# Designing a nanobody against PilT

The target is the bacterial twitching motility protein PilT, possibly a single domain of it: MTYCLDANVYIEAHRRYYAFDIAPGFWDAFSDWAAQGIILSPLPIYDEIAHTKDQLAEWAKAHKESLFVTPDESTVTAYSEIADLAVRHYEPQHVQVFLKGADPWVIAYAKAHDFVVVTMESLKAEQPSKKSSLIAGEIKIPNICQRIEVKFINTFDLLRVLRLTLR

The starting nanobody, numbered sequentially along its chain: QVQLQESGGGLVQAGGSLRLSCAASGRIDDFFLAGWFRQAPGTEREFVAAINVSGGYTYYADSVKGRFTISIDKAKNTVYLQMNSLKPEDTAVYYCAALAVDSSNTFRRYWGQGTQVTVSS

Here is the predicted structure of the unmutated complex.
Amino acid sequence: MTYCLDANVYIEAHRRYYAFDIAPGFWDAFSDWAAQGIILSPLPIYDEIAHTKDQLAEWAKAHKESLFVTPDESTVTAYSEIADLAVRHYEPQHVQVFLKGADPWVIAYAKAHDFVVVTMESLKAEQPSKKSSLIAGEIKIPNICQRIEVKFINTFDLLRVLRLTLR
Amino acid sequence: QVQLQESGGGLVQAGGSLRLSCAASGRIDDFFLAGWFRQAPGTEREFVAAINVSGGYTYYADSVKGRFTISIDKAKNTVYLQMNSLKPEDTAVYYCAALAVDSSNTFRRYWGQGTQVTVSS
């Protein structure tokens, strides 16, 4: 089973849960899993991480070839389907923000390859606006995954599935 | 409304080159994704290449990697497909496609009308 990670998996791990100086074993495990092809992220995620301009950005650069993948033709097809879905269900300002970011590429890559999305986002209750019948809220990864039957888990679920013990 | 018009198709010998152009009526900076698809008779339309306009990342079908190059000229509002080392299997109608915002601030998928590429053996 291969796991496709969004940017917040790396960013929140670095900033909140598993700082490099406190939990280097977390990052060593990610390095090993990337080398084994167990985890990956599409290249747009790399660009989001590079904006942090910190130790995480340097770590990501060192793992660019092992961890970050160029989307393939099936991923572009899935991206187009996700964009169409977003236009049908969400108000335009939220669609614009979503499609300009890396999140649709994570979902598209996972859909195209039958991989599991890893995200720290949570499923959001969505209600269409009475005026437009479109959802007037941010587009979240779990909500799109649910609509297109892509499995998703969070970072802590990933660590348990891969049986990581931090010592 | 965004309109896409392809040009540059034609007849070429195997091993030859063509450059397809896709002129857009709207600002290309407003595209999220621009790309090329192709369809041979009796087949489904298939992906050829795409470019993420904001990030500049390019994507290719395995069958064309290393031979085709997609690019954008924002000043000319044009998407290009440089096709090198053409094979008879590349014979198809080539369609430009884009995901963009229309005048109603609504995201839409747009298609061109297609341009024929024929590669003789």

All structures and outcomes here are computed predictions, untested by experiment.

## Round 1: L33Y, Y59P, L99Y

L33Y, Y59P and L99Y signal a possible loss of affinity. Originally, binder L33 (CDR1) rests against target Y79 and W105, Y59 (CDR2) against target P71, V76 and W105, and L99 (CDR3) against target Y79 and S80. Proline removes a broad ring, while the tyrosines may crowd their sites. The variant has no reliable pose.

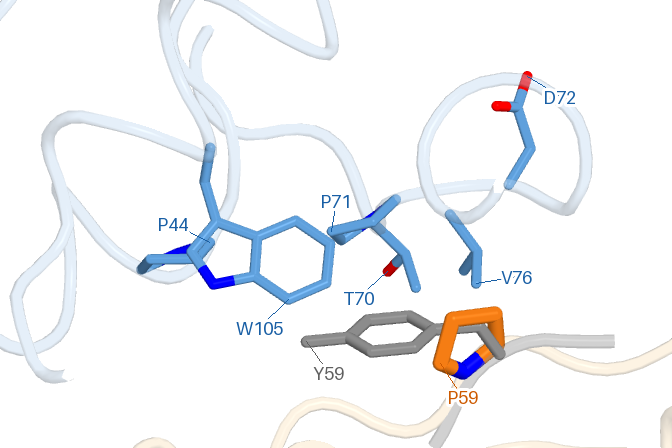
Y59P near target P71, V76 and W105, with the old side chain gray, the new one orange and target residues blue. Each close-up shows one of several predicted models, with close polar atoms joined by dashes; some don't hold up in repeat predictions, and the text doesn't count them.

## Round 2: L33Y, T58K, F107R

In predicted binding, L33Y, T58K and F107R are a step backward from the running best. Binder F107 (CDR3) lies against target V87 and L99, a greasy patch probably ill suited to arginine, while binder T58 only grazes target T70. The new placement is uncertain.

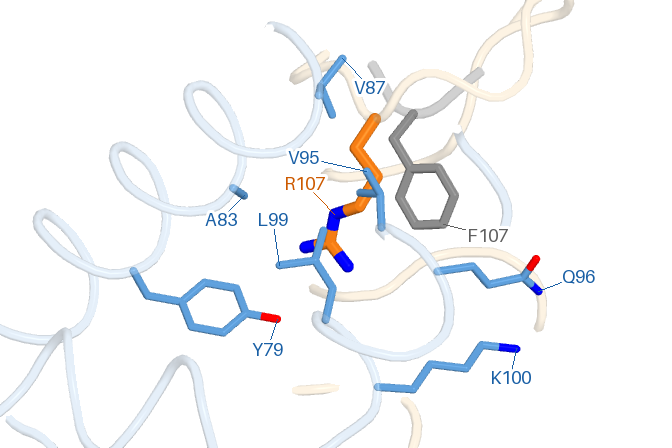
F107R, overlaid on the earlier pose, near target V87, V95 and L99.

## Round 3: L33M, T58V, F107W

If the binder takes on L33M, T58V and F107W, its engagement will likely be impaired. All three new side chains are hydrophobic, yet no dependable pose emerges, suggesting that shape matters as well as greasiness.

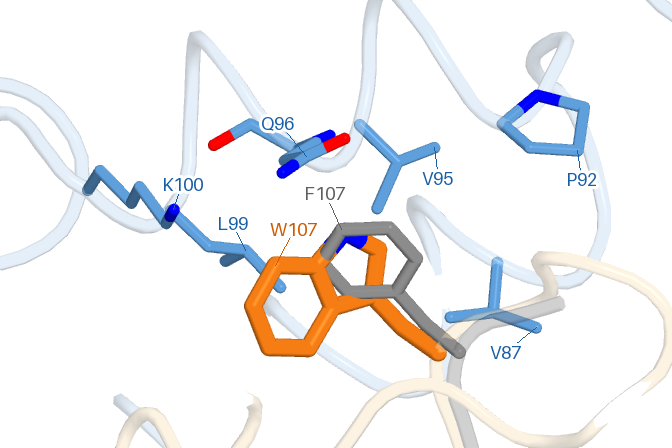
F107W, overlaid on the earlier pose, near target V87, V95 and L99.

## Round 4: Y59H, L99I, F107L

The Y59H, L99I, F107L variant is predicted to bind more weakly than the running best. Smaller residues at binder 59 and 107 may cover less of the target's nonpolar surface, but without a trustworthy pose, no single change can be blamed.

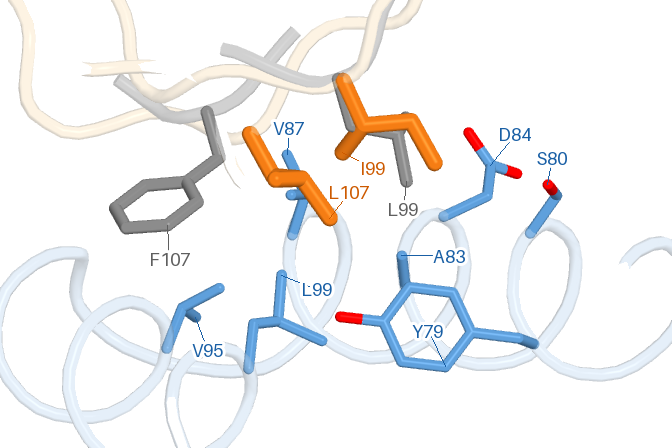
F107L and L99I, overlaid on the earlier pose, near target Y79, S80 and V87.

## Round 5: F32L, N52D, G55R

The short version for F32L, N52D and G55R: likely much better binding. Binder G55 (CDR2) has no lasting contact, whereas R55 lies along target P44 and D47 and hydrogen-bonds to the backbone of target K100 and G101. Arginine's reach and hydrogen-bond donors plausibly suit this site, though its contribution is not isolated.

Binder L32 keeps phenylalanine's contacts with target L99 and K100 but gives up Q96, and binder D52 remains peripheral. Binder Y59 also gains target T70, and binder R109 forms a salt bridge with target D84. All three changes carry forward.

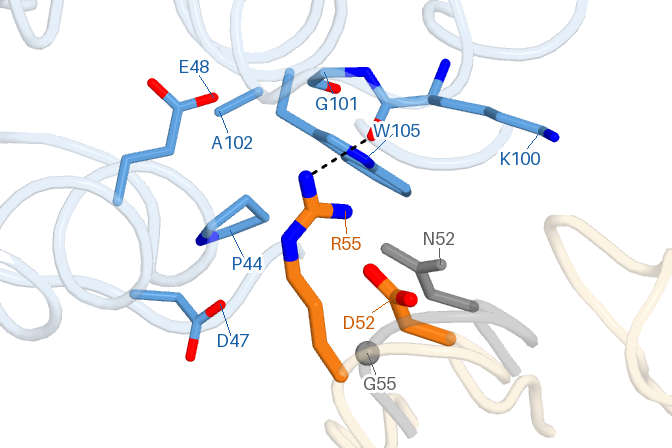
G55R and N52D near target P44, D47, K100, G101 and W105.

## Round 6: L99R, S104R, T106G

With L99R, S104R and T106G, the nanobody is likely a better binder than the running best. Binder L99, by now only brushing target Y79 and S80, becomes an arginine that meets target A83 and pairs with D84. This charge match may explain the gain, since binder 104 and 106 make no stable contact before or after. Binder R109 loses a hydrogen bond to the target's S80 backbone. The changes are kept.

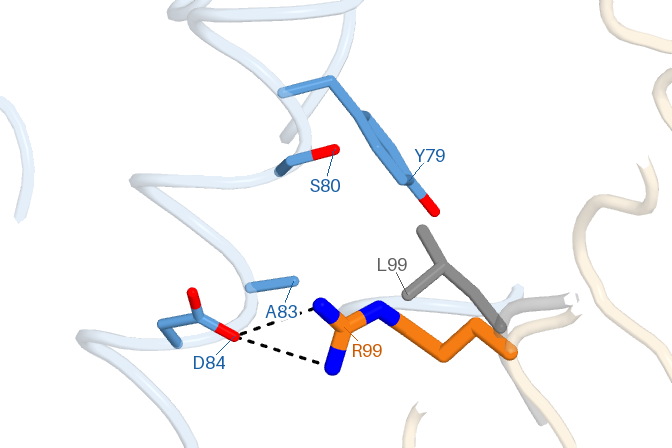
L99R near target Y79, S80, A83 and D84.

## Round 7: G56D, T58A, S103P

G56D, T58A and S103P appear to leave predicted affinity about where it is. Binder 56 stays clear of the target, 58 still skims target T70, and 103 still skims target P92 and Q96. Binder Y57 loses its packing and hydrogen bond with target D47, at no evident net cost. The running best stands.

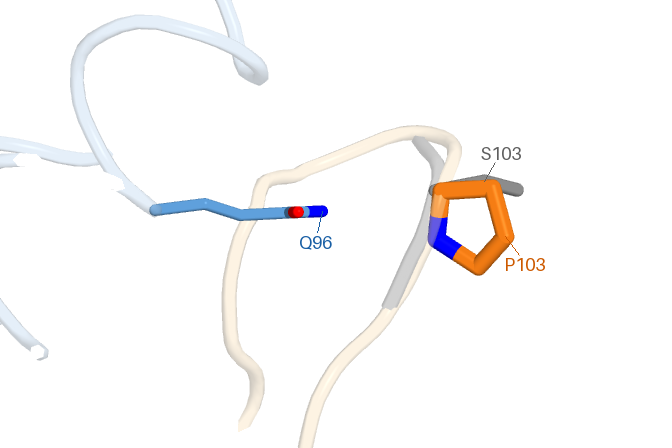
S103P beside target Q96.

## Round 8: A34L, G56D, S103P

In modelled binding, A34L, G56D and S103P improve on the running best. The difference from round 7 lies in adding A34L and retaining T58. None of the changed residues gains a contact, so the effect may be indirect, perhaps through loop positioning.

Binder V101 now meets target Q96, F107 adds target A83, and R109 regains the target's S80 backbone. Binder R99 leaves target A83 and D84, hydrogen-bonding to S80 instead, and binder Y57 loses its hydrogen bond to target D47. This becomes the running best.

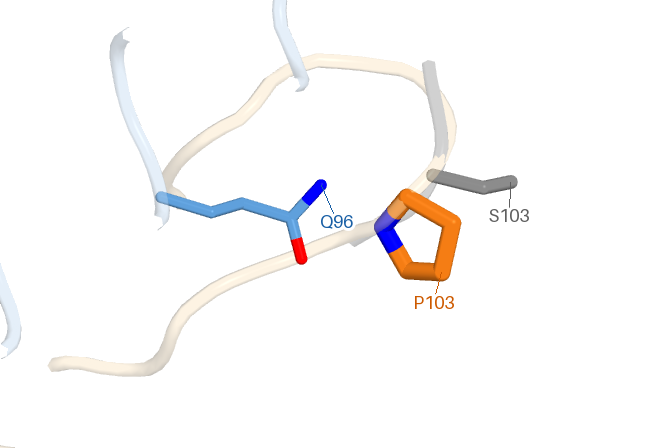
S103P next to target Q96.

## Round 9: L32Y, Y59S, D102E

With L32Y, Y59S and D102E, engagement will likely be severely impaired. Serine can hardly replace the binder tyrosine spanning target T70, P71, V76 and W105, and binder Y32 may fit poorly against target L99 and K100. Binder D102 has little contact to lose. No convincing pose results.

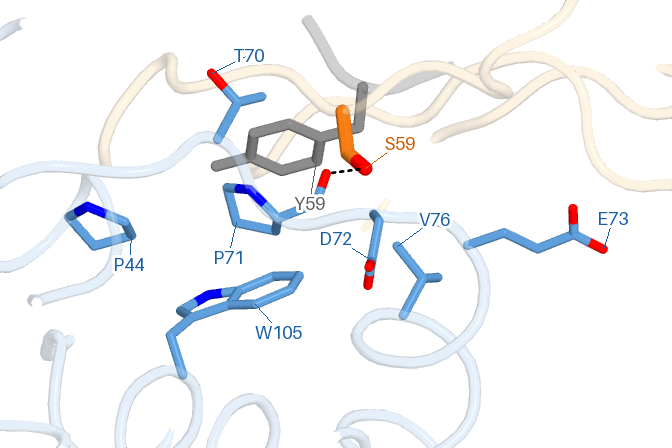
Y59S near target T70, P71, V76 and W105.

## Round 10: D29G, Y59N, F107L

The D29G, Y59N, F107L variant is computed to bind far more weakly than the running best. Binder D29 merely brushes target K100, so losing two aromatic rings, including the one against target A83, V87 and L99, seems the likelier cause. The pose is unresolved.

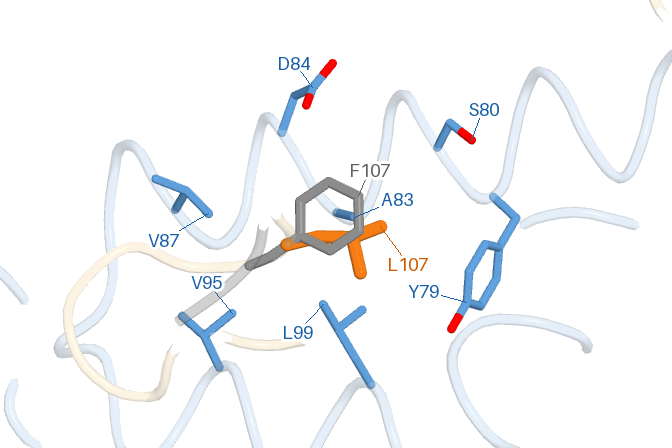
F107L, overlaid on the earlier pose, near target A83, V87 and L99.

## Round 11: D29S, L33F, R99Y

In short, D29S, L33F and R99Y likely mean much worse binding. Binder S29 stays marginal, and F33 keeps leucine's partners, target Y79 and W105. Binder Y99 loses arginine's hydrogen bond and close fit with target S80, a possible cause. A new salt bridge between binder R55 and target D47 does not rescue the variant.

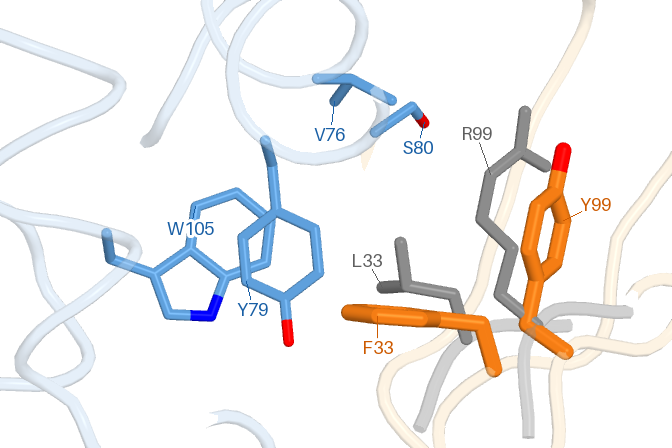
L33F and R99Y near target Y79, S80 and W105.

## Round 12: L32F, Y57A, R99N

L32F, Y57A and R99N likely make a far poorer binder than the running best. Alanine removes the binder ring lying on target L43 and D47, and asparagine may be too short to reach target S80. These remain guesses, as the variant cannot be placed reliably.

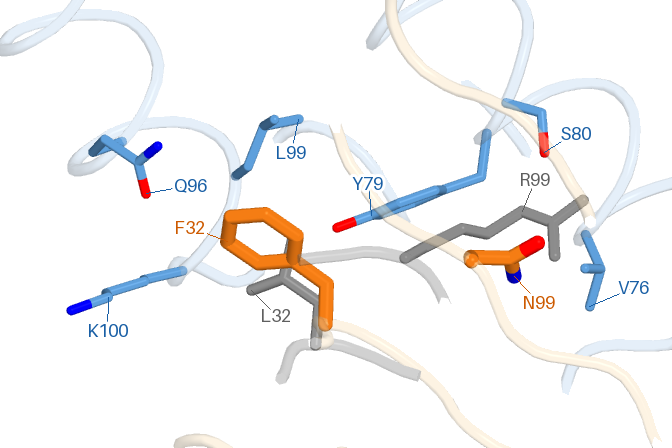
L32F and R99N near target S80, L99 and K100.

## Round 13: Y59Q, N105D, R109S

Y59Q, N105D and R109S raise a flag for a large predicted affinity loss. None of the new residues holds a contact: binder 59 loses its nonpolar patch, 105 its light touch on target V87 and P92, and 109 its bonds to target S80 and D84. The pose shifts, and binder L32 leaves target L99 and K100 while L33 leaves target Y79. Two anchors have probably gone together.

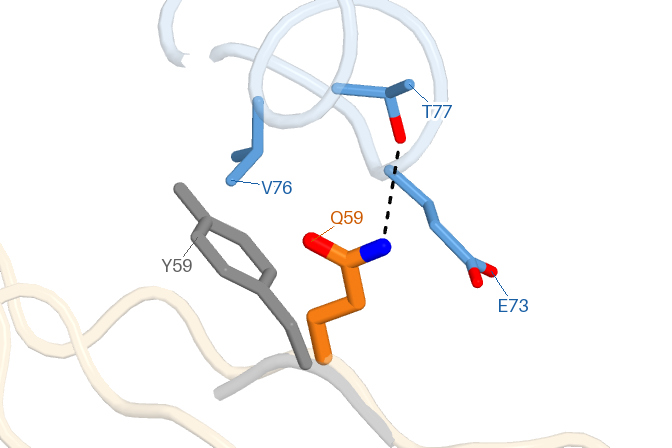
Y59Q, with the old binder overlaid on the new pose, near target E73, V76 and T77.

## Round 14: L32F, R55S, G106T

For predicted binding, L32F, R55S and G106T are a long step backward. Serine lacks the reach that takes binder R55 to the backbone of target K100 and G101, and no credible pose is found. This fits a role for that arginine, although the other two reversions could contribute.

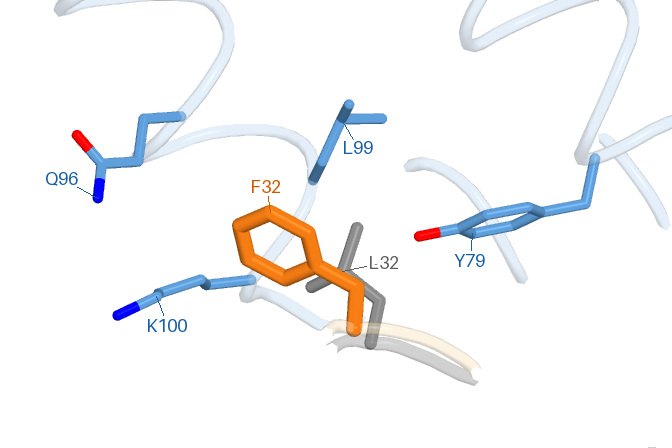
L32F near target Q96, L99 and K100.

## Round 15: D29G, L33M, D102N

If the binder adopts D29G, L33M and D102N, its engagement will likely suffer greatly. Binder M33 keeps target W105 but loses Y79. Removing two acids may also weaken attraction to target K100. Hydrogen bonds gained from binder N102's backbone to target Q96, and from binder Y57 to target D47, do not compensate.

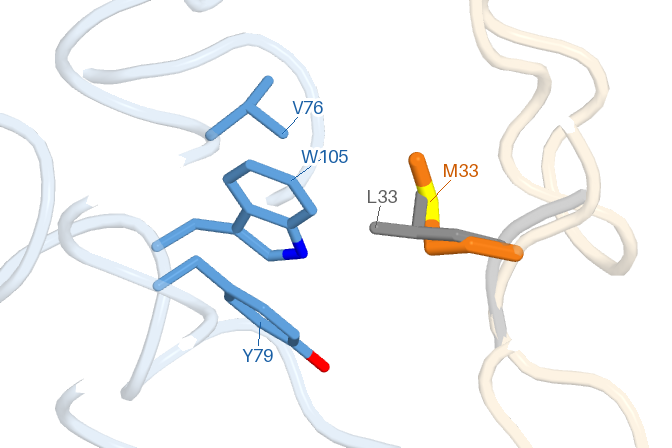
L33M near target V76, Y79 and W105.

## Round 16: V101I, G106I, F107W

The V101I, G106I, F107W variant is expected to bind more weakly than the running best. Binder W107 trades target A83 and V87 for V95, Q96 and K100, keeping L99. Binder I101 loses target K100, I106 settles against target P92, and R109 loses the target's S80 backbone. The added bulk seems to displace useful CDR3 contacts.

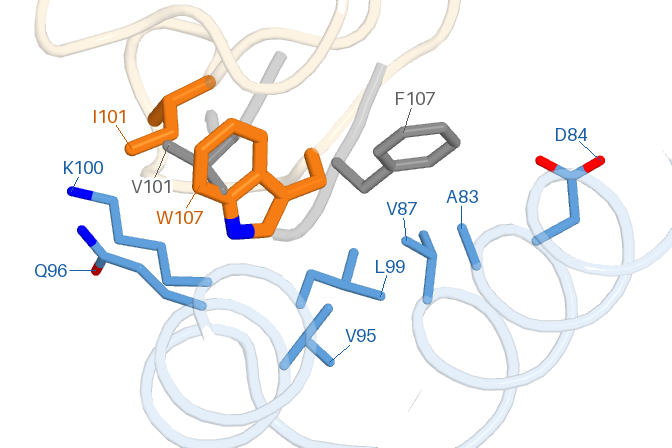
F107W and V101I near target V87, V95, Q96 and K100.

## Round 17: L33Y, D52H, F107R

With L33Y, D52H and F107R, the nanobody is likely a much poorer binder than the running best. As in round 2, binder 33 grows and 107 brings charge to a nonpolar patch, leaving no reliable pose. The effect of changing binder D52, at the fringe of target P44 and W105, cannot be separated.

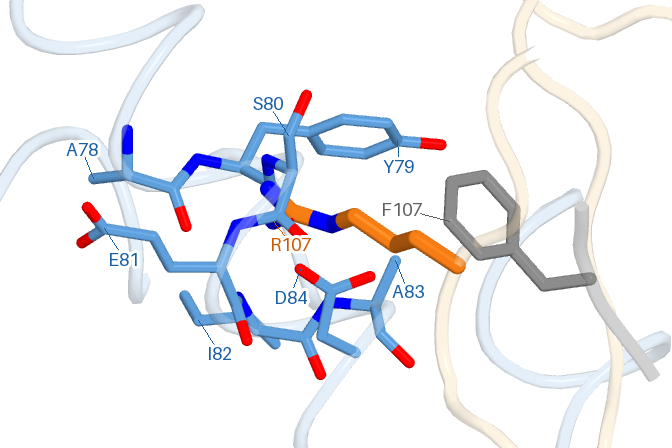
F107R, overlaid on the earlier pose, near target Y79, A83 and D84.

## Round 18: Y57E, T58N, N105W

Y57E, T58N and N105W point to a possible affinity loss. Binder E57 still meets target L43 but puts a negative charge beside target D47, where tyrosine packed. Repulsion is a plausible cause, since binder 58 and 105 keep only their glancing contacts.

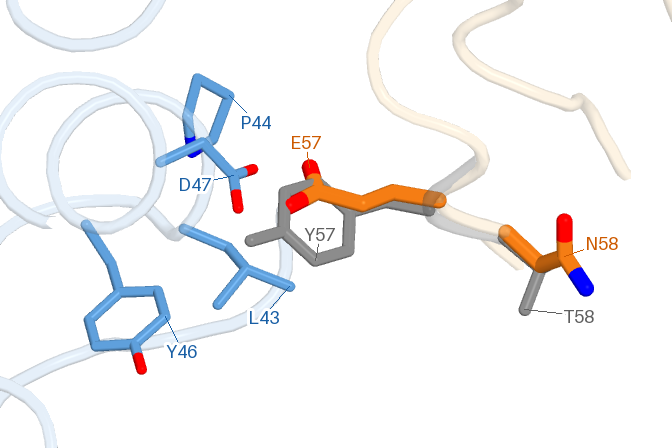
Y57E and T58N near target L43, P44 and D47.

## What the target wants

The best design comes from round 8 and carries F32L, A34L, N52D, G55R, G56D, L99R, S103P, S104R and T106G. It is predicted to bind far better than the start, with a confidently modelled interface: QVQLQESGGGLVQAGGSLRLSCAASGRIDDFLLLGWFRQAPGTEREFVAAIDVSRDYTYYADSVKGRFTISIDKAKNTVYLQMNSLKPEDTAVYYCAARAVDPRNGFRRYWGQGTQVTVSS

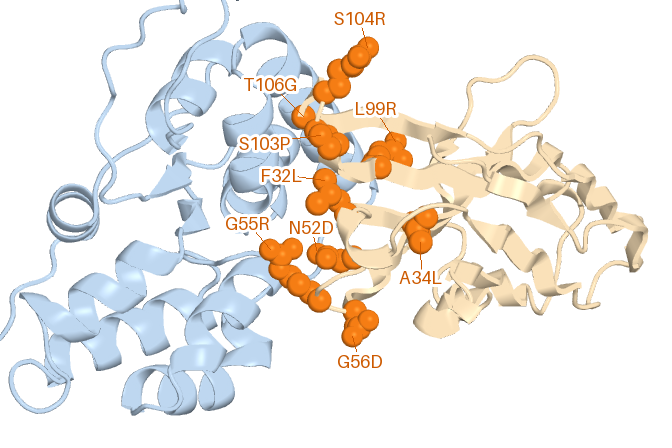
The final complex, with the target pale blue, the binder pale orange and side chains that differ from the start as orange spheres.

The predictions favor aromatic rings on the target's nonpolar patches: binder Y59 on T70, P71, V76 and W105, Y57 on L43 and D47, and F107 on A83, V87 and L99. Framework F47, never varied, covers target E73 and V76. Compact aliphatic residues complete the fit, with binder L33 on target Y79 and W105, L32 on target L99 and K100, and V101 on target Q96 and K100.

They also favor arginines where the target offers hydrogen-bond acceptors or negative charge: binder R55 at the backbone of target K100 and G101, R99 at target S80, and R109 at target S80 and D84.

They disfavor shrinking binder Y59, replacing L33 or F107 even with other hydrophobic residues, removing those arginines, and placing an acid at binder 57 beside target D47. Because every round combines changes, these preferences are inferences, firmest where the same pattern recurs.